The target was a YtkA-like domain-containing protein from Methylocystis.

Target sequence: MPKKHMQLARGALLALLLFDAGQARAAIDDYTFELVQSALKRGQGVIDVRLIHKPDGKLVSDAVIFAIRLDMAPDGMEAMTSAIESTRASQPGLYRFKVDLTDEGRWRVSLAAKLQGEIGTLQNRLVFRVTR

Starting minibinder sequence: MSDDTFEVEEVEINGEEYTFYIQGDEVVVQKSDKDDPDKIYGILFRLEDDDVKPDVTPGALIEEFKEDIEEIKEVIKEYKSR

Backbone model:
């Protein structure tokens, strides 16, 4: 009986895949930025993110970032922002930022990008910790 | 030309080099800082009924483009009219 339930569940998943095909315009959701560093020291530093196409795990190097923001929203201080500057990519699939981390605590980097071959905007918010 | 594919144009405006990444009705405009070529600025524009509007999402770098923004909009309009 368990094999028949698995086959019926796979059949229901095919129906869900038809819904996913109707949402193929949201293929941007198959991509994510991942933070390379999970913790940084206070002061001037560097953060790196990788852009990953989740279904195949491949790095994506042809994104163009058009908005970046660094704030302390994770600690409830969204109005506390600090300097963040995009820099020229040092290797494919890696996106580097110079940051000024003025306070200890949890910080958030918010990114918006356009991707080659995809309609829509990729937006991610990535949290990391700053220590002394 | 596909709506999902970047067309890339390099444009000089007032002595500055800009790269335009054109994808349907959206254009990302990128430049390097005059003093530090590793610093990169980008801004998104959207076309809507012949109007070119800069993206105002928090973190948008509109200040870095203010001096040339009207010329940038004109380049975008010209490209779209082709």
């Amino acid at each position: 009986m368990p094999k028949k339930h698995m086959q019926l569940a796979r059949g229901a998943l095919l129906a869900l895949l038809l819904f996913d095909a109707g949402q193929a315009r949201a293929a941007i959701d198959d991509y994510t930025f991942e933070l390379v560093q999970s913790a940084l020291k206070r002061g001037q530093g560097v953060i790196d993110v990788r852009l990953i196409h989740k279904p195949d795990g491949k790095l994506v190097s042809d994104a163009v970032i058009f908005a970046i923001r660094l704030d302390m929203a994770p600690d409830g201080m969204e109005a506390m922002t600090s300097a963040i500057e995009s820099t020229r990519a040092s290797q494919p699939g890696l996106y580097r930022f110079k940051v000024d981390l003025t306070d200890e605590g949890r910080w958030r980097v918010s990114l918006a990008a356009k991707l080659q071959g995809e309609i829509g905007t990729l937006q991610n918010r990535l949290v990391f910790r700053v220590t002394r | 030309m596909s709506d999902d594919t970047f067309e890339v144009e390099e444009v000089e405006i007032n002595g500055e080099e800009y790269t335009f990444y054109i994808q349907g009705d959206e254009v990302v405009v990128q430049k390097s800082d005059k003093d530090d070529p590793d610093k990169i600025y980008g801004i998104l524009f959207r076309l809507e009924d012949d109007d070119v509007k800069p993206d105002v999402t928090p973190g948008a770098l509109i200040e870095e483009f203010k001096e040339d923004i009207e010329e940038i909009k004109e380049v975008i309009k010209e490209y779209k009219s082709r």

All structures and changes in binding described here were computed, and none was checked by measurement.

The first trial put valine in place of the binder's Arg46, and predicted binding was weaker. The arginine, on strand 4, had only grazed the target's Thr121, and the short valine made no lasting contact, although the binder's Thr5 settled against the target's Gln116. These small changes did not readily explain the loss, and the starting design remained the best design so far.

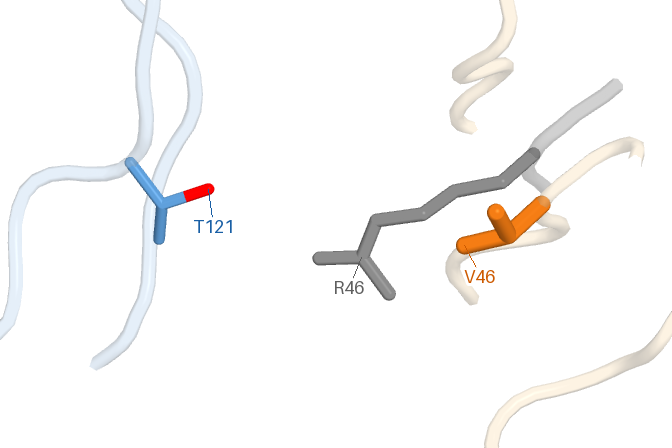
Valine in place of Arg46 near the target's Thr121, with the old side chain gray, the new one orange and target residues blue. The close-ups each come from a single predicted structure, whose polar contacts are dashed; a bond that most other predictions lack is treated as absent in the text.

Serine in place of Gly42, together with threonine in place of Val52, was predicted to be deleterious. On strand 4, the serine leaned on the target's Phe66, which the glycine had merely brushed, while position 52 stayed clear of the target. Elsewhere, the binder's Val28 lost the target's Lys114, and the binder's Gly59 lost its backbone hydrogen bond to the target's Ile68. Those losses may have outweighed the new contact, and neither mutation was kept.

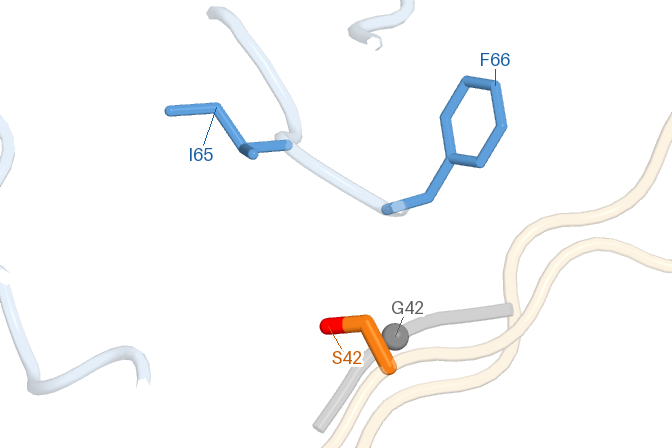
Serine in place of Gly42, beside the target's Ile65 and Phe66.

With leucine in place of Phe6 and lysine in place of Leu44, predicted binding was much weaker. Phe6, in a binder loop, had rested against the target's Val64, Lys114, Leu115 and Gln116, and Leu44, on strand 4, against the target's Phe66. The variant could not be placed reliably on the target. Shrinking the aromatic side chain or bringing charge to a nonpolar contact could each have been responsible.

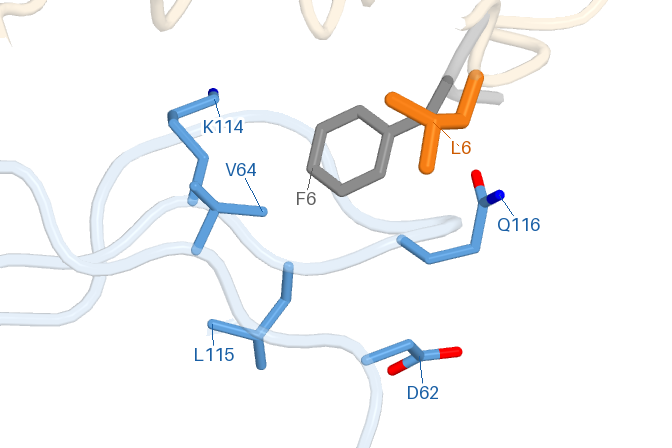
Leucine in place of Phe6, overlaid on the earlier pose, with the target's Asp62, Val64, Lys114, Leu115 and Gln116.

Tyrosine in place of Gln23 weakened predicted binding. From strand 2, the glutamine had hydrogen-bonded to the target's Lys114 and to the backbone of its Glu118. The tyrosine instead lay along target residues Lys114 to Gln116, and the binder moved: its Asp4 let go of the target's Gly117, and its Phe6 traded Lys114 for Gly117. A bulky ring was apparently a poor substitute for an amide that can both donate and accept hydrogen bonds.

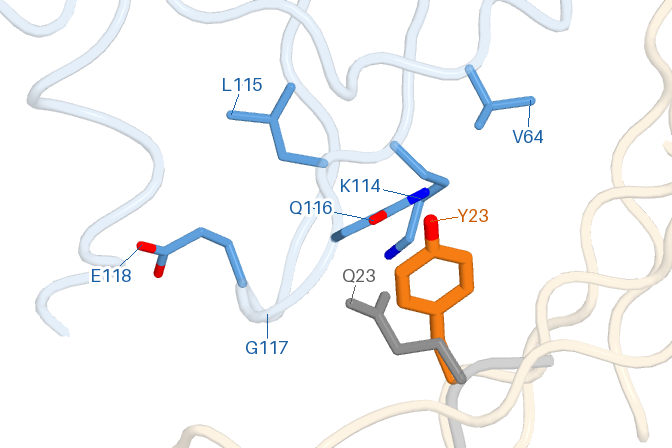
Tyrosine in place of Gln23, with the target's Val64 and the stretch from Lys114 to Glu118.

The next trial combined valine in place of Leu44 with methionine in place of Ala60, and was predicted to be strongly deleterious. The leucine had covered the target's Phe66, while the alanine, in a loop, had just skimmed the target's Phe66 and Ala67. No dependable model of the complex emerged, so the trial could not distinguish too little reach at 44 from too much bulk at 60.

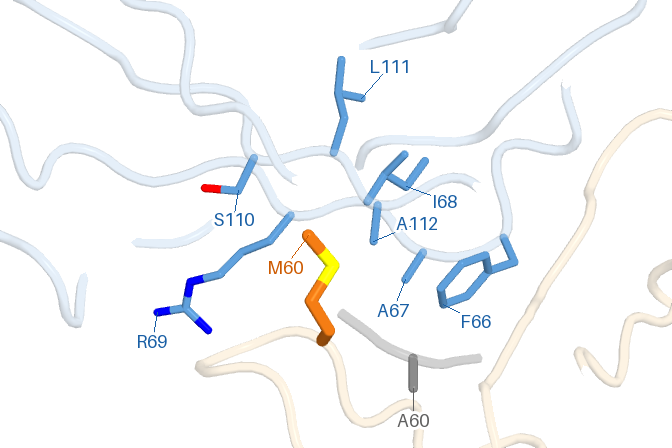
Methionine in place of Ala60, near the target's Phe66 to Arg69 and Ser110 to Ala112.

Predicted binding was weaker with histidine in place of Tyr21 and lysine in place of Gln23, both on strand 2. The histidine preserved the tyrosine's contact with the target's Val64. The lysine hydrogen-bonded to the backbone of the target's Leu115 and Glu118, but the bond to Lys114 was gone. New contacts from the binder's Leu44 to that lysine, and from its Asp55 to the target's Phe66, did not compensate. Both replacements for Gln23 had lost the Lys114 hydrogen bond, suggesting that it mattered, although the histidine may have contributed here.

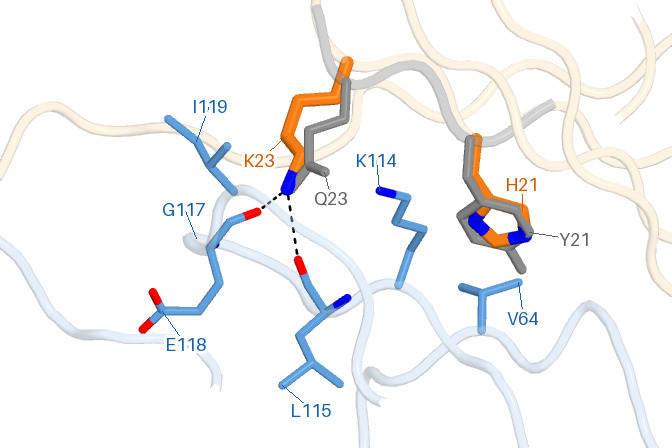
Lysine in place of Gln23 and histidine in place of Tyr21, with target residues including Val64, Lys114, Leu115 and Glu118.

Methionine in place of Ala60, this time alone, made predicted binding much weaker. The longer side chain found no stable partner, and the neighboring Gly59 lost its backbone hydrogen bond to the target's Ile68, though the binder's Gln30 gained one to the backbone of the target's Ile65. This loop probably needed a small residue to approach the target's strand. The methionine could therefore have accounted for the earlier result with valine at 44.

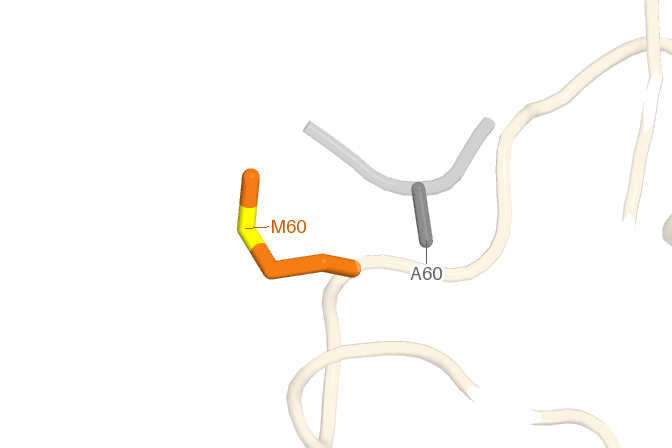
Methionine in place of Ala60, with the old binder overlaid on the new pose and no target residue near enough to show.

Tryptophan in place of Phe6, paired with proline in place of Asp55, was predicted to be highly deleterious. The binder's Asp55, in a loop, had made only glancing contact with the target's Phe66, whereas Phe6 had been wedged against the target's Val64 and Lys114 to Gln116. The variant's position on the target was uncertain. Phe6 may have been a close fit, but proline restricts the backbone and could equally have distorted its own loop.

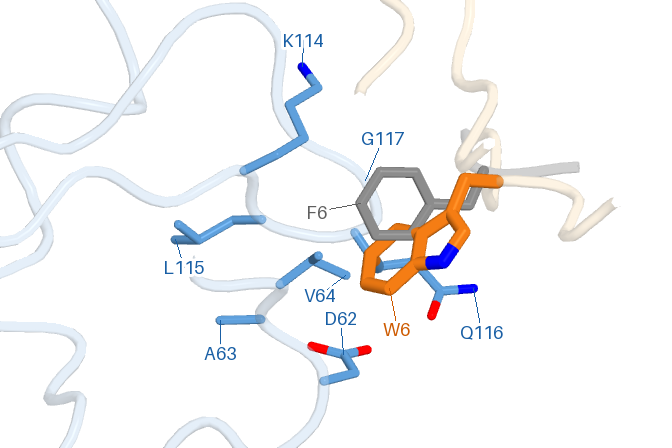
Tryptophan in place of Phe6, with the target's Asp62 to Val64 and Lys114 to Gly117.

Isoleucine in place of Pro37 sharply weakened predicted binding. The proline's backbone had hydrogen-bonded to the target's Arg88, which the isoleucine hardly reached. The binder repositioned, its Ser32 and Asp38 also lost their hydrogen bonds to Arg88, and its Val28 left the target's Val64. A new bond from the binder's Glu26 to the target's Thr121 did not make up for this. The rigid proline had probably held its loop in the shape needed to engage the arginine.

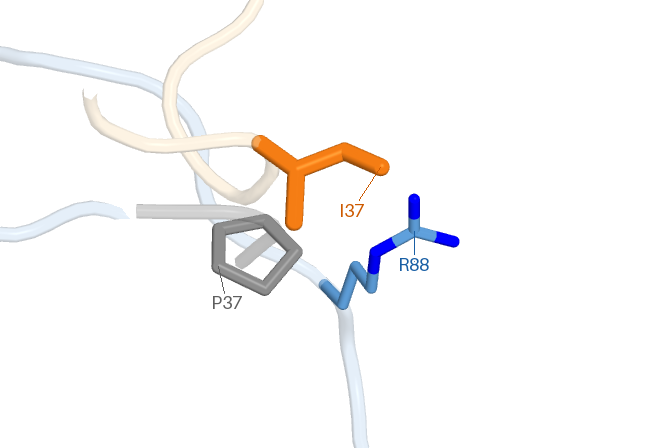
Isoleucine in place of Pro37, beside the target's Arg88.

A variant with arginine in place of Val28 and tyrosine in place of Gly59 had much weaker predicted binding. Val28, on strand 3, had sat against the target's Val64, Phe66 and Lys114, and Gly59 had bonded backbone to backbone with the target's Ile68. No convincing arrangement of the two chains was found. Either large side chain might have crowded a close approach, and the arginine would also have brought positive charge near Lys114.

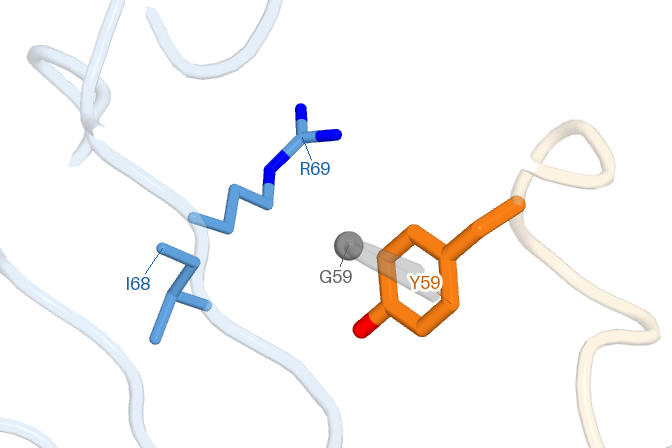
Tyrosine in place of Gly59, overlaid on the earlier pose, with the target's Ile68 and Arg69.

Phenylalanine in place of Val28 was also predicted to be strongly deleterious. Again the complex could not be modelled with confidence, but here a single mutation was responsible. Since phenylalanine is nonpolar like valine, the likely problem was fitting its ring among the target's Val64, Phe66 and Lys114. The starting design was still the best design so far.

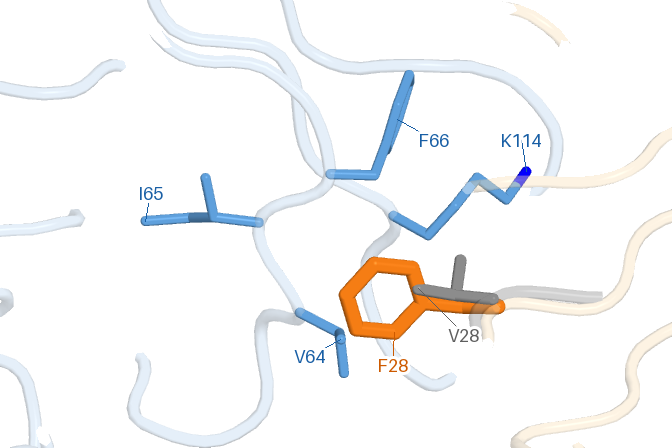
Phenylalanine in place of Val28, overlaid on the earlier pose, with the target's Val64, Ile65, Phe66 and Lys114.

Serine in place of Asp4 was predicted to be beneficial. The aspartate, in a binder loop, had lain along the target's Gly117 to Ile119, with backbone hydrogen bonds to Gly117 and Glu118. The serine gave up the Glu118 bond and the Ile119 contact, but kept the backbone bond to Gly117 and added another to it through its hydroxyl. The binder's Asp55 also came to rest on the target's Phe66. Removing a negative charge beside Glu118 plausibly helped, and this variant became the best design so far.

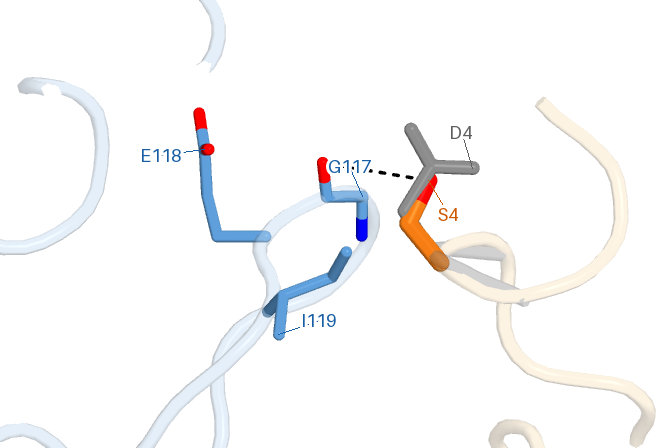
Serine in place of Asp4, against the target's Gly117, Glu118 and Ile119.

On that background, asparagine in place of Ser4 and threonine in place of Lys39 gave stronger predicted binding. The asparagine lacked the serine's side-chain hydrogen bond, but retained the backbone bond to the target's Gly117 and reached Ile119 again, offering aspartate's shape without its charge. In another loop, the threonine still touched the target's Glu85, though without the lysine's salt bridge, and the binder's Gln30 slipped off the target's Val64. The gain could not be assigned to either mutation, and both were carried forward in the new best design so far.

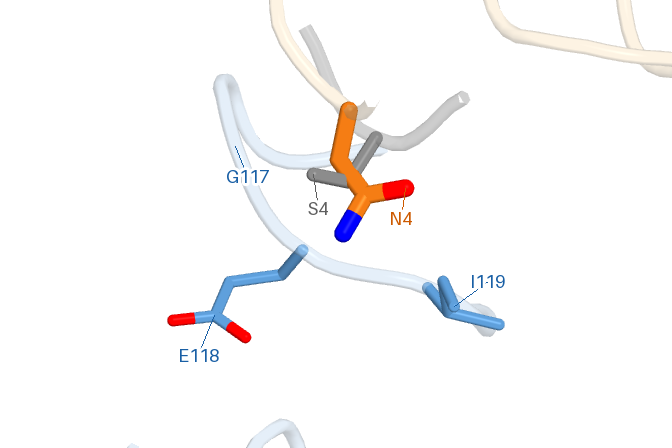
Asparagine in place of Ser4, against the target's Gly117, Glu118 and Ile119.

Glutamine in place of Ile40 was predicted to be deleterious. This strand 4 position kept its backbone hydrogen bond to the target's Ser86, but where isoleucine had spanned Ser86, Thr87 and Arg88, glutamine lay against only the arginine. The branched, nonpolar side chain seemed to cover this stretch better, and it was retained.

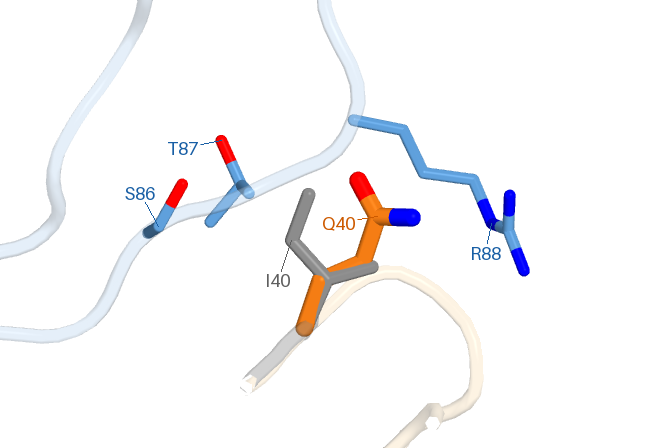
Glutamine in place of Ile40, with the target's Ser86, Thr87 and Arg88.

Predicted binding became much weaker with histidine in place of Asp38 and alanine in place of Gly59. Both loop residues had made backbone hydrogen bonds, Asp38 to the target's Arg88 and Gly59 to its Ile68, and the variant had no trustworthy placement. Such bonds depend on loop shape, which either mutation could have altered, particularly as glycine allows conformations that other residues resist.

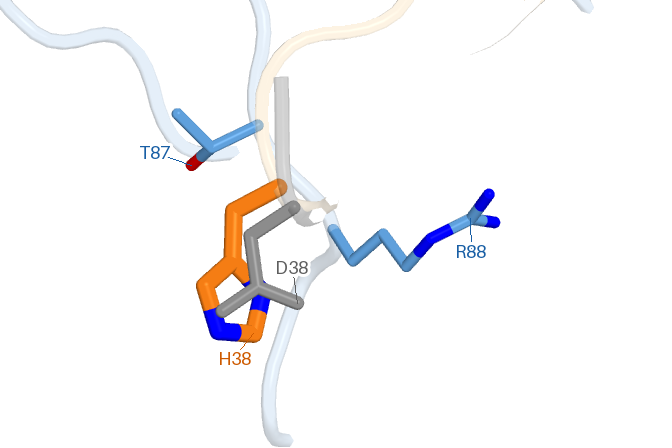
Histidine in place of Asp38, overlaid on the earlier pose, with the target's Thr87 and Arg88.

Phenylalanine in place of Leu44, with arginine in place of Pro58, was predicted to be strongly deleterious. The new ring touched the target's Phe66 but lost the leucine's contact with Lys114, and Phe66 exchanged the binder's Asp55 for its Val28. The arginine, in a loop that had only brushed the target there, met the target's Ala67 and hydrogen-bonded to its Gln123, but came close to its Arg125. Charge repulsion, a loosened loop or poorer packing at 44 could each have contributed.

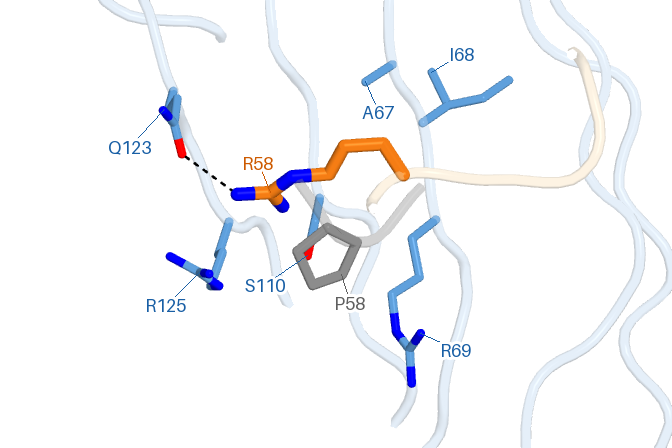
Arginine in place of Pro58, with target residues including Ala67, Arg69, Gln123 and Arg125.

Alanine in place of Val28 and asparagine in place of Asp38 left predicted binding much weaker. The binder sat differently, with the alanine touching the target's Phe66 and Lys114 but no longer Val64. The asparagine lay against the target's Glu85, and its backbone bonded to Ser86 instead of Arg88. The binder's Ser32 and Pro37 also released Arg88, and its Asp36 lost a salt bridge to the target's Lys98. New contacts from the binder's Tyr21 to Phe66, and from its Glu26 to the target's Gly120 and Thr121, apparently could not offset this slippage, which either mutation might have caused.

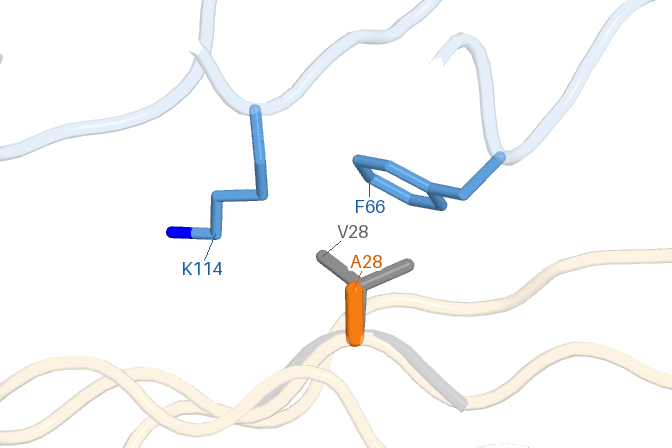
Alanine in place of Val28, with the old binder overlaid on the new pose, beside the target's Phe66 and Lys114.

The best design overall carried asparagine in place of the original Asp4 and threonine in place of Lys39. Its predicted binding was much stronger than that of the starting design, and its interface was modelled with confidence.

Final sequence: MSDNTFEVEEVEINGEEYTFYIQGDEVVVQKSDKDDPDTIYGILFRLEDDDVKPDVTPGALIEEFKEDIEEIKEVIKEYKSR

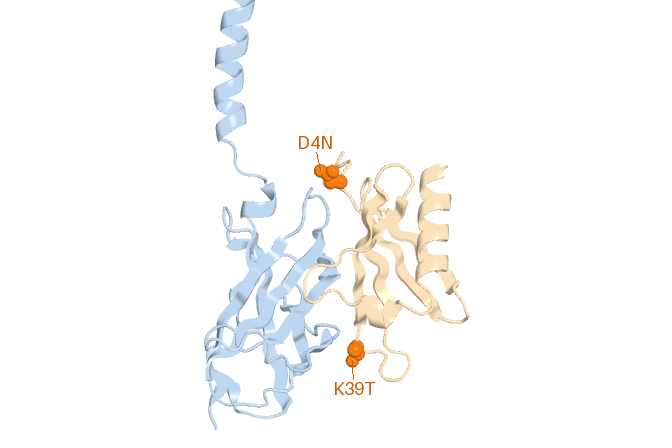
The final complex, with the target pale blue, the binder pale orange and the side chains that differ from the start as orange spheres.

Against this target, the predictions favored closely fitted nonpolar side chains over the target's Val64, Phe66 and Lys114, supplied by the binder's Phe6, Tyr21, Val28 and Leu44. A ring at 28 was disfavored even alone, while the other three positions were changed only in pairs, so their preferences were less certain. The charged end of Lys114 was suited by a hydrogen-bonding glutamine at binder position 23 and a salt-bridging glutamate at 26. Beside the target's Gly117 to Ile119, the predictions preferred a small, uncharged polar residue at binder position 4 to aspartate.

Around the target's Ser86 to Arg88, they favored the binder's rigid Pro37 and nonpolar Ile40, with Ser32 and the Asp38 backbone holding the arginine and Asp36 pairing with the target's Lys98. The salt bridge from binder position 39 appeared dispensable. Near the target's Ile68, they favored keeping the binder's Gly59 and Ala60 small, and arginine at 46 fared better than valine for reasons that stayed unclear. The changes to avoid were added bulk where the chains came close, probably positive charge near the target's Lys114 or Arg125, and any new contact gained at the cost of the hydrogen bonds to its Ile68 and Arg88.